# Reading a nanobody interface with BolA, substitution by substitution

The target is BolA, a bacterial DNA-binding transcriptional regulator, and the binder is a 122-residue nanobody.

Target sequence: MMNDVQAELEARLIAALSPTELSVMDESHLHAGHVGARGGARHFAVRIVSLKFNGLTRMAQHRLVYAAMADLMPHPIHALRIESIATLV

Starting nanobody: QVQLVESGGGVVQPGRSLRLSCAASGFTFSDSYVGWYRQAPGKQRELVASISPSGGYINYADSVKGRFTISRDNSKNTMYLQMNSLKPEDTAVYYCATLPKEPGTKFRRIHWGQGTQVTVSS

Here is the predicted structure of the unmutated complex.
Amino acid sequence: MMNDVQAELEARLIAALSPTELSVMDESHLHAGHVGARGGARHFAVRIVSLKFNGLTRMAQHRLVYAAMADLMPHPIHALRIESIATLV
Amino acid sequence: QVQLVESGGGVVQPGRSLRLSCAASGFTFSDSYVGWYRQAPGKQRELVASISPSGGYINYADSVKGRFTISRDNSKNTMYLQMNSLKPEDTAVYYCATLPKEPGTKFRRIHWGQGTQVTVSS
Repeated sequence: MMNDVQAELEARLIAALSPTELSVMDESHLHAGHVGARGGARHFAVRIVSLKFNGLTRMAQHRLVYAAMADLMPHPIHALRIESIATLV
Repeated sequence: QVQLVESGGGVVQPGRSLRLSCAASGFTFSDSYVGWYRQAPGKQRELVASISPSGGYINYADSVKGRFTISRDNSKNTMYLQMNSLKPEDTAVYYCATLPKEPGTKFRRIHWGQGTQVTVSS
């Protein structure tokens, strides 16, 4: 079924947050040798634009992102760098 | 350019079924996430169902689980929504949508069809 953690993360974010823009970037190679990268753990940067973020604090927006993929942390996903953007139109 | 054309909407009584189709062109359908959204009067557009490029990852809104089935046929560039056991609260304009990756980037942006009306009333 899924053999690409990035593709699974994208699918979950799309399903949960109905984004109008999405960028997911694998940054695992930038963290090689750190404790969090050992054992094949992955690091991703996410930029996501969604109407579901409107009216939410940044903390609440990030919580929605984490909720979409909570069972994938801390393994295979060790860390996310999140840029969440509300759609104000 | 991305084109999405919905068909199959109509007026039906509660408990009946409809099948929506979305014909796609202007992008690599087999590499793209596609989904159905709906918008009822006075409400924000919401995701109904989505399906990954390979069909291996499918998600549904809680309100439609067990009643609606999304599918895709990559050889025909077409996505479907089978809607069974329709309820008045399913009344909405239904949109197909895709989130294709722009060539040469890691960026995805949603594209919408024109919508097809589904009305469920006795």

The site on BolA spans a helix bearing Ala7, Glu10, Ala11, Ile14 and Ala15, a loop at Ser18 and Pro19, and a strand from Thr20 to Met25. Numbering is sequential along each chain and follows no antibody scheme.

However plausible, all structures and binding effects here are predictions, not measurements. Each mutant is made from and compared with the reference, the best design so far, which is initially the starting nanobody.

## Arg109Tyr

Arg109, in the nanobody's CDR3, only grazes target Thr20 and Glu21. What does an aromatic ring do here?

Result: The substitution is predicted to be tolerated. Tyrosine rests against target Glu21, but the closer contact brings no clear benefit, and the reference stays.

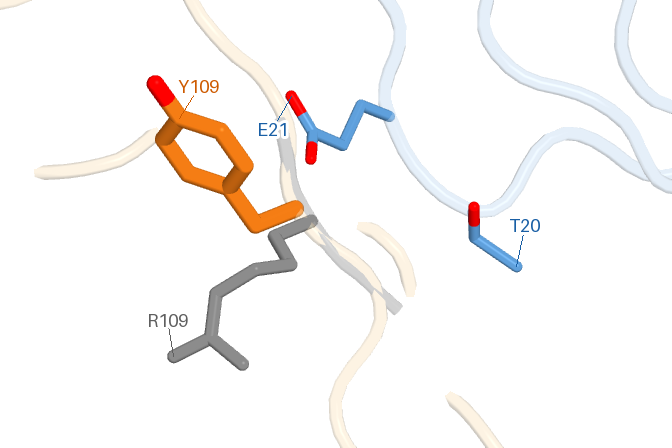
Arg109Tyr beside target Thr20 and Glu21, with the old side chain gray, the new one orange and target residues blue. Dashes in these pictures mark polar contacts in a single prediction; a bond that most other predictions lack is treated as absent in the text.

## Ser50Tyr and Phe107Tyr

Ser50 in CDR2 scarcely reaches target Ala15, while Phe107 in CDR3 lies against target Glu21. What if both become tyrosine?

Result: The pair is computed to be neutral and is not kept. Tyr50 reaches target Ile14, and Tyr107 meets target Ser23 instead of Glu21.

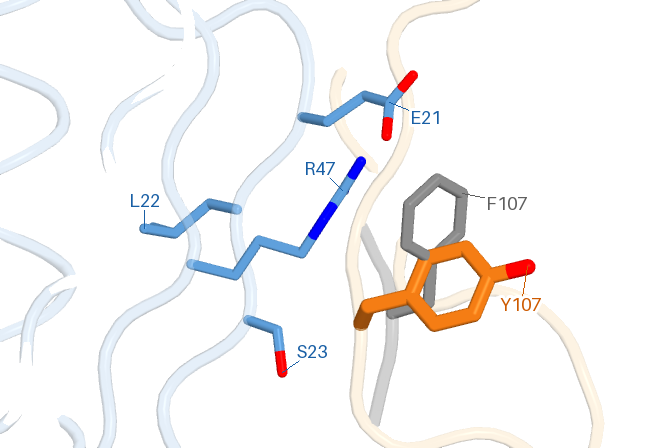
Phe107Tyr with target Glu21, Leu22, Ser23 and Arg47.

## Arg108Gly and Ile110Tyr

In CDR3, Arg108 forms a salt bridge with target Glu10 and a backbone hydrogen bond with target Leu22. Ile110 lies against target Thr20, their backbones also hydrogen-bonded. How do glycine and tyrosine fare?

Result: This is a large predicted loss, with no reliable binding pose. Glycine removes the charge and may loosen the loop, while tyrosine may crowd the strand, but their effects cannot be separated.

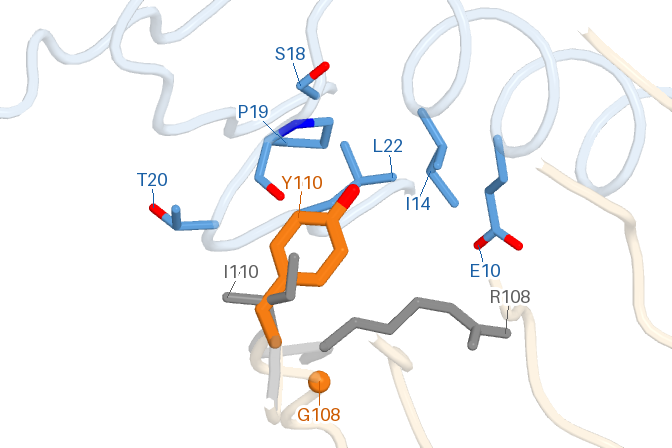
Arg108Gly and Ile110Tyr laid onto the reference pose, near target Glu10, Thr20 and Leu22.

## Tyr33Leu

Tyr33 in CDR1 covers target Glu10, Ala11 and Ile14 and hydrogen-bonds to the backbone of target Ala7. What happens with leucine?

Result: The mutant is a poorer predicted binder and cannot be placed with confidence. Leucine lacks both the broad ring and the hydroxyl, which probably help seat the nanobody on the helix.

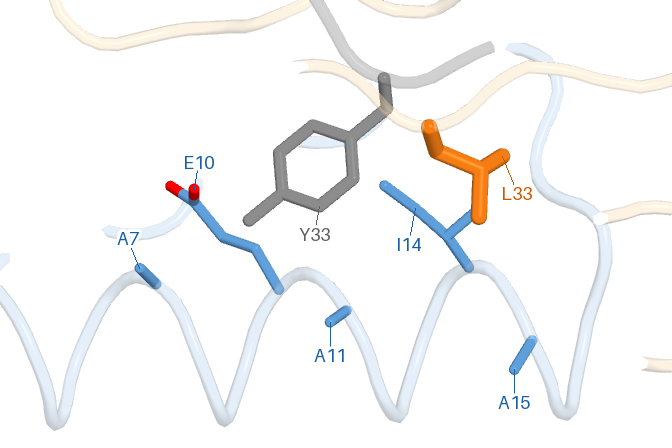
Tyr33Leu with target Ala7, Glu10, Ala11 and Ile14.

## Arg108Ser

Arg108 links the target's helix, at Glu10, to its strand, at Leu22. What follows when it becomes a small, polar serine?

Result: Serine is predicted to be tolerated, leaving the reference unchanged. The pose shifts, and Ser108 hydrogen-bonds to target Gln6 and Glu10 while pairing its backbone with target Val24. Nanobody Ile110 loses its backbone bond to target Thr20, so the new bonds may simply offset those lost.

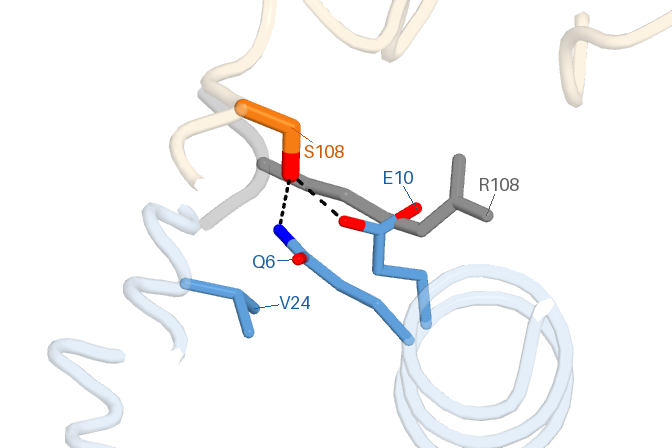
Arg108Ser with target Gln6, Glu10 and Val24, the old binder laid onto the new pose.

## Arg108Ile

The same arginine, partner of target Glu10 and Leu22, now becomes isoleucine. How does a branched hydrophobic side chain compare?

Result: It is computed to be strongly unfavorable, and no dependable pose emerges. Arginine and serine can both make polar bonds to target Glu10. Isoleucine's side chain cannot, which may explain the difference.

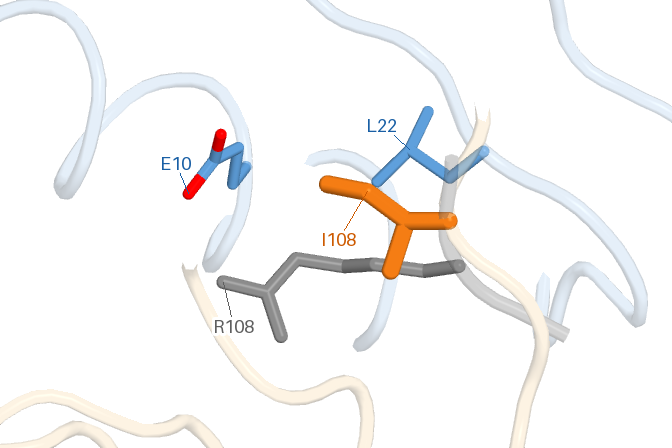
Arg108Ile with target Glu10 and Leu22.

## Arg109Leu

Arg109 sits at the fringe of target Thr20 and Glu21. Does trading its charge for leucine matter?

Result: Predicted binding is about the same, and arginine stays. Like tyrosine, leucine settles against target Glu21, suggesting a permissive position.

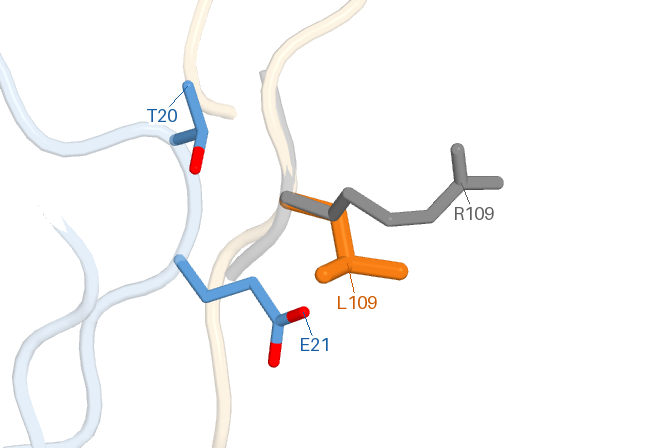
Arg109Leu with target Thr20 and Glu21.

## Tyr33Val

Tyr33 spans the target helix from Ala7 to Ile14. What does a compact valine make of that surface?

Result: The substitution is predicted to be damaging. Val33 retains only the contact with target Ile14. As with leucine, a smaller aliphatic group seems unable to replace tyrosine's reach and hydrogen bond.

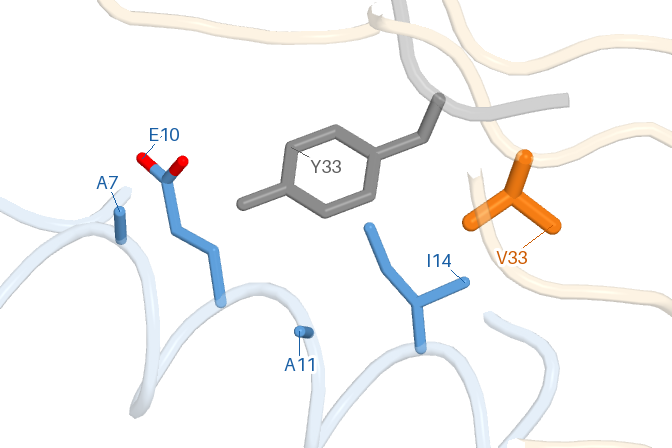
Tyr33Val with target Ala7, Glu10, Ala11 and Ile14.

## Lys106Val and Ile110Tyr

Lys106 in CDR3 touches target Met25 at one end of the strand, and Ile110 pairs with target Thr20 at the other. What comes of changing both?

Result: The mutant is a far poorer predicted binder, without a trustworthy pose. Ile110Tyr now appears in two large losses, making it a suspect, although neither isolates it.

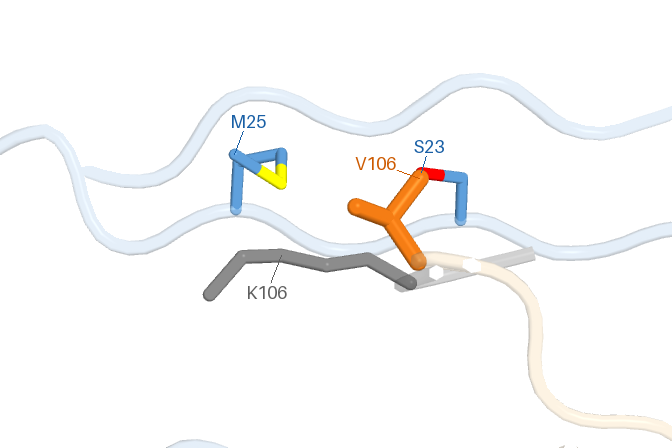
Lys106Val with target Ser23 and Met25.

## Pro53Ser

Pro53 in CDR2 makes no lasting contact with BolA. Does a more flexible serine change anything?

Result: The substitution is computed to be neutral and is not carried forward. Serine has no steady target contact either, which probably explains the indifference.

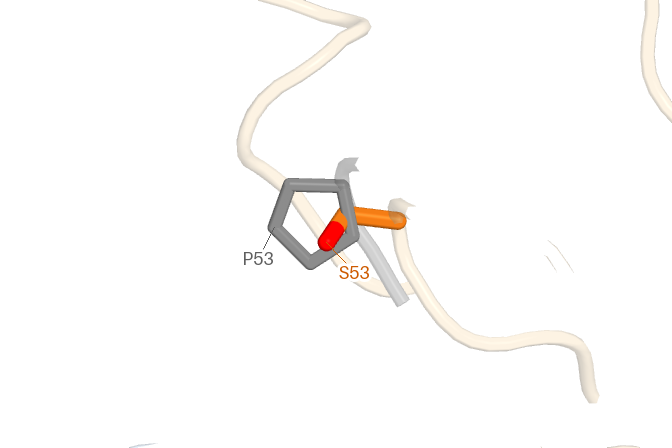
Pro53Ser, with no target residue near enough to be drawn.

## Leu99Asp and Lys106Val

Leu99 in CDR3 leans on target Ile14, and Lys106 on target Met25. How do aspartate and valine fare in their places?

Result: The pair is predicted to be severely damaging, and the pose becomes uncertain. Burying a charge beside hydrophobic target Ile14 is a plausible cause, but Lys106Val, also present in an earlier large loss, may contribute.

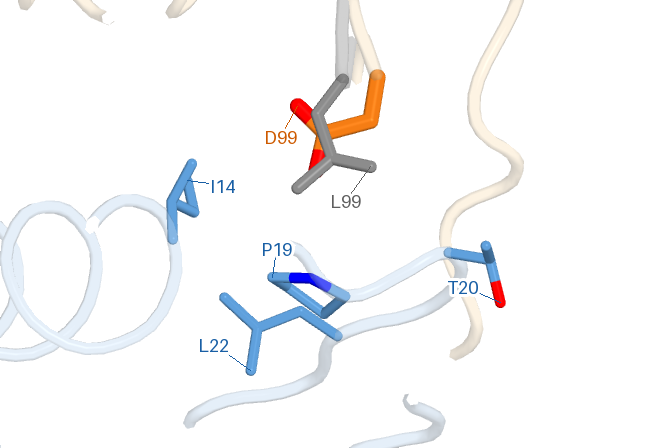
Leu99Asp laid onto the reference pose, with target Ile14, Pro19, Thr20 and Leu22.

## Phe107Ile

Phe107 lies over Glu21 on the target strand. What happens when its ring gives way to isoleucine?

Result: This is a predicted gain, and the mutant becomes the reference. Ile107 touches the same glutamate, so the contacts do not explain it. One possibility is that a beta-branched residue favors the extended backbone that runs alongside the strand.

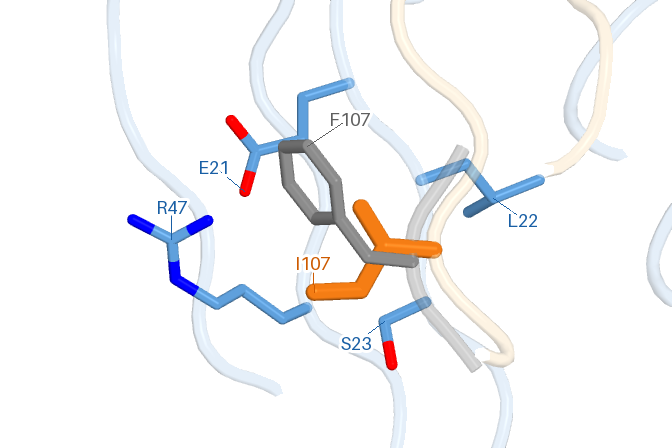
Phe107Ile with target Glu21, Leu22, Ser23 and Arg47.

## Asn59Asp and Lys106Asn

In the new reference, Asn59 in CDR2 touches target Ala15 and hydrogen-bonds to its backbone, while Lys106 brushes target Leu22, Ser23 and Met25. What do two substitutions that lower the net charge do?

Result: Together they are predicted to be advantageous, and both enter the reference. Asp59 loses the hydrogen bond and only skims target Ala15 and Lys52, while Asn106 lightly touches the strand and target Gln6. These contacts offer no clear reason, though less positive charge might suit the site.

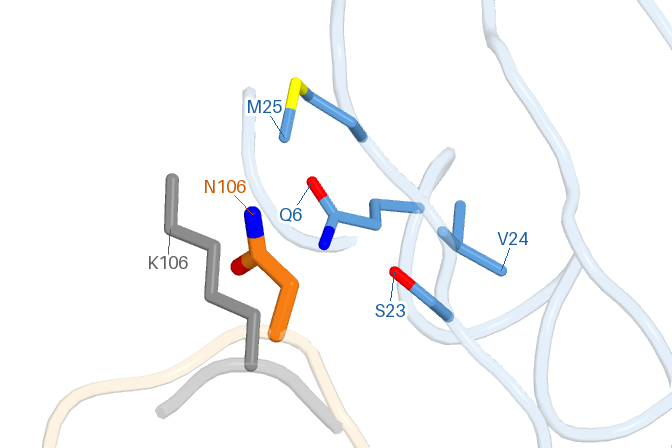
Lys106Asn with target Gln6, Ser23, Val24 and Met25.

## Asp59Asn and Asn106Thr

Asp59 has only glancing contact with target Ala15 and Lys52, as Asn106 has with the strand. What if the first reverts to asparagine and the second becomes threonine?

Result: The pair is predicted to be tolerated, and the reference holds. Asn59 regains its bond to target Ala15, and Thr106 hydrogen-bonds to target Ser23. Aspartate thus seems dispensable, hinting that the preceding gain owes more to replacing the nanobody's Lys106.

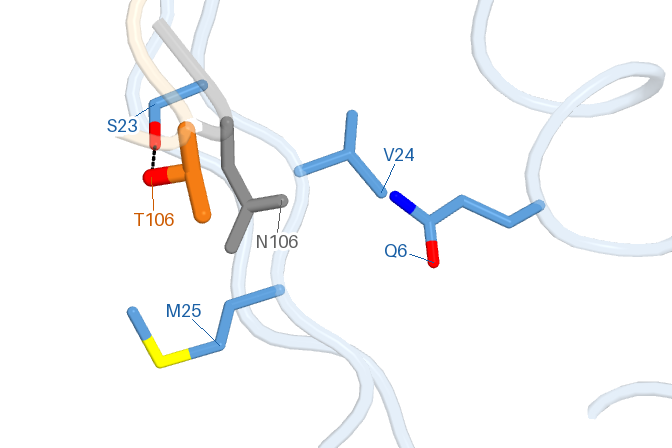
Asn106Thr with target Gln6, Ser23, Val24 and Met25.

## Leu99Trp

Leu99 now contacts target Ile14, Pro19 and Thr20, where the helix turns toward the strand. What does a much larger tryptophan do there?

Result: It is computed to be strongly favorable, and this mutant becomes the reference. Trp99 keeps the contact with target Ile14 and hydrogen-bonds to the backbone of target Pro19. The pose shifts, and nanobody Tyr33 gains hydrogen bonds to target Glu10 and the Ala7 backbone. The indole probably suits this corner by combining a broad hydrophobic face with a hydrogen-bond donor.

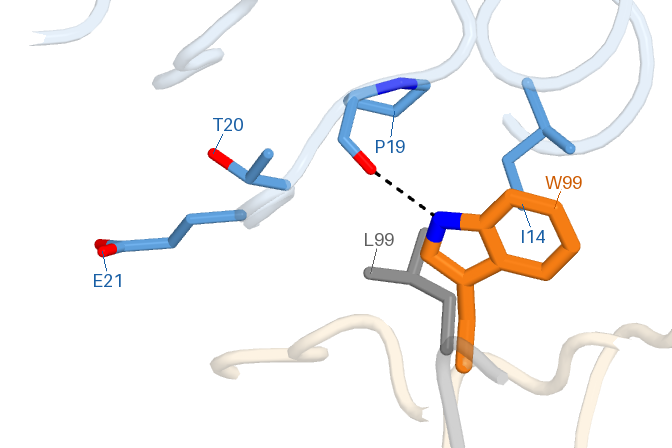
Leu99Trp with target Ile14, Pro19, Thr20 and Glu21.

## Arg109Tyr alongside Trp99

In the shifted pose, Arg109 forms a salt bridge with target Glu21. How does tyrosine fare in this setting?

Result: Again it is computed to be neutral, and arginine remains. Tyr109 lies against target Glu21, so the salt bridge appears replaceable.

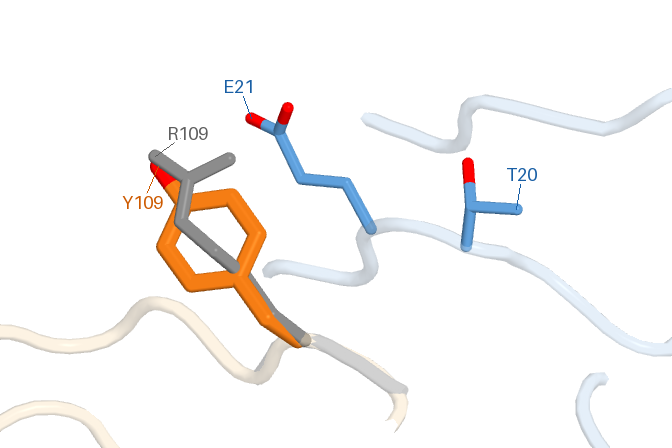
Arg109Tyr with target Thr20 and Glu21.

## Asn106Phe

Asn106 now rests on target Met25. What does phenylalanine bring to this hydrophobic neighbor?

Result: There is no clear predicted gain or loss, and asparagine stays. Phe106 touches the same methionine, perhaps too near the interface's edge for extra bulk to count.

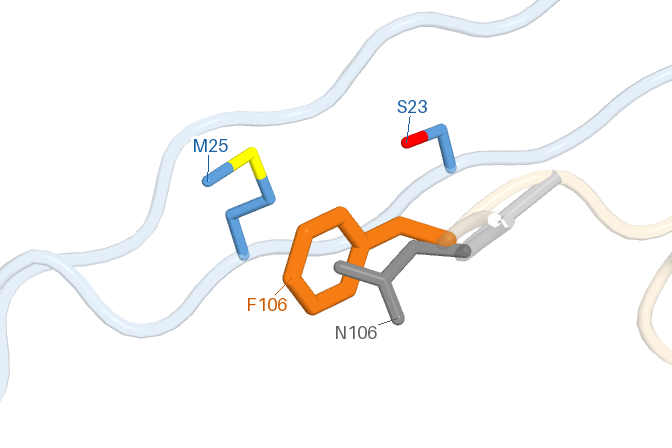
Asn106Phe with target Ser23 and Met25.

## What BolA wants from a binder

The best design carries Asn59Asp, Leu99Trp, Lys106Asn and Phe107Ile. It is a far better predicted binder than the start, with a confidently modelled interface.

Final nanobody: QVQLVESGGGVVQPGRSLRLSCAASGFTFSDSYVGWYRQAPGKQRELVASISPSGGYIDYADSVKGRFTISRDNSKNTMYLQMNSLKPEDTAVYYCATWPKEPGTNIRRIHWGQGTQVTVSS

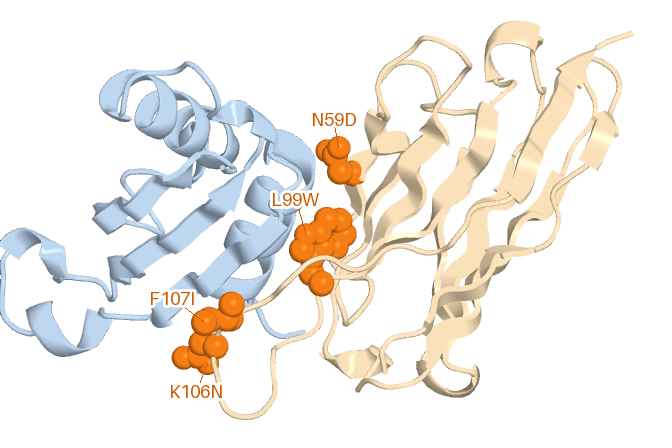
The final complex, with BolA pale blue, the nanobody pale orange and the side chains that differ from the start as orange spheres.

Against the target's helix and loop, the predictions favor large aromatics that also donate hydrogen bonds: nanobody Tyr33 and Trp99, both touching target Ile14. Along the strand, they favor a CDR3 whose Arg108 and Ile110 pair their backbones with target Leu22 and Thr20. In that loop, isoleucine is preferred to phenylalanine at 107, and position 108 appears to need a polar side chain that can engage target Glu10.

Nanobody positions 53 and 109 look permissive, 59 accepts aspartate or asparagine, and 106 accommodates asparagine, threonine or phenylalanine. The predictions argue against smaller aliphatic residues at 33 and isoleucine at 108. They also counsel caution with Leu99Asp, Lys106Val, Arg108Gly and Ile110Tyr, although these appear only in double mutants and none can be blamed alone.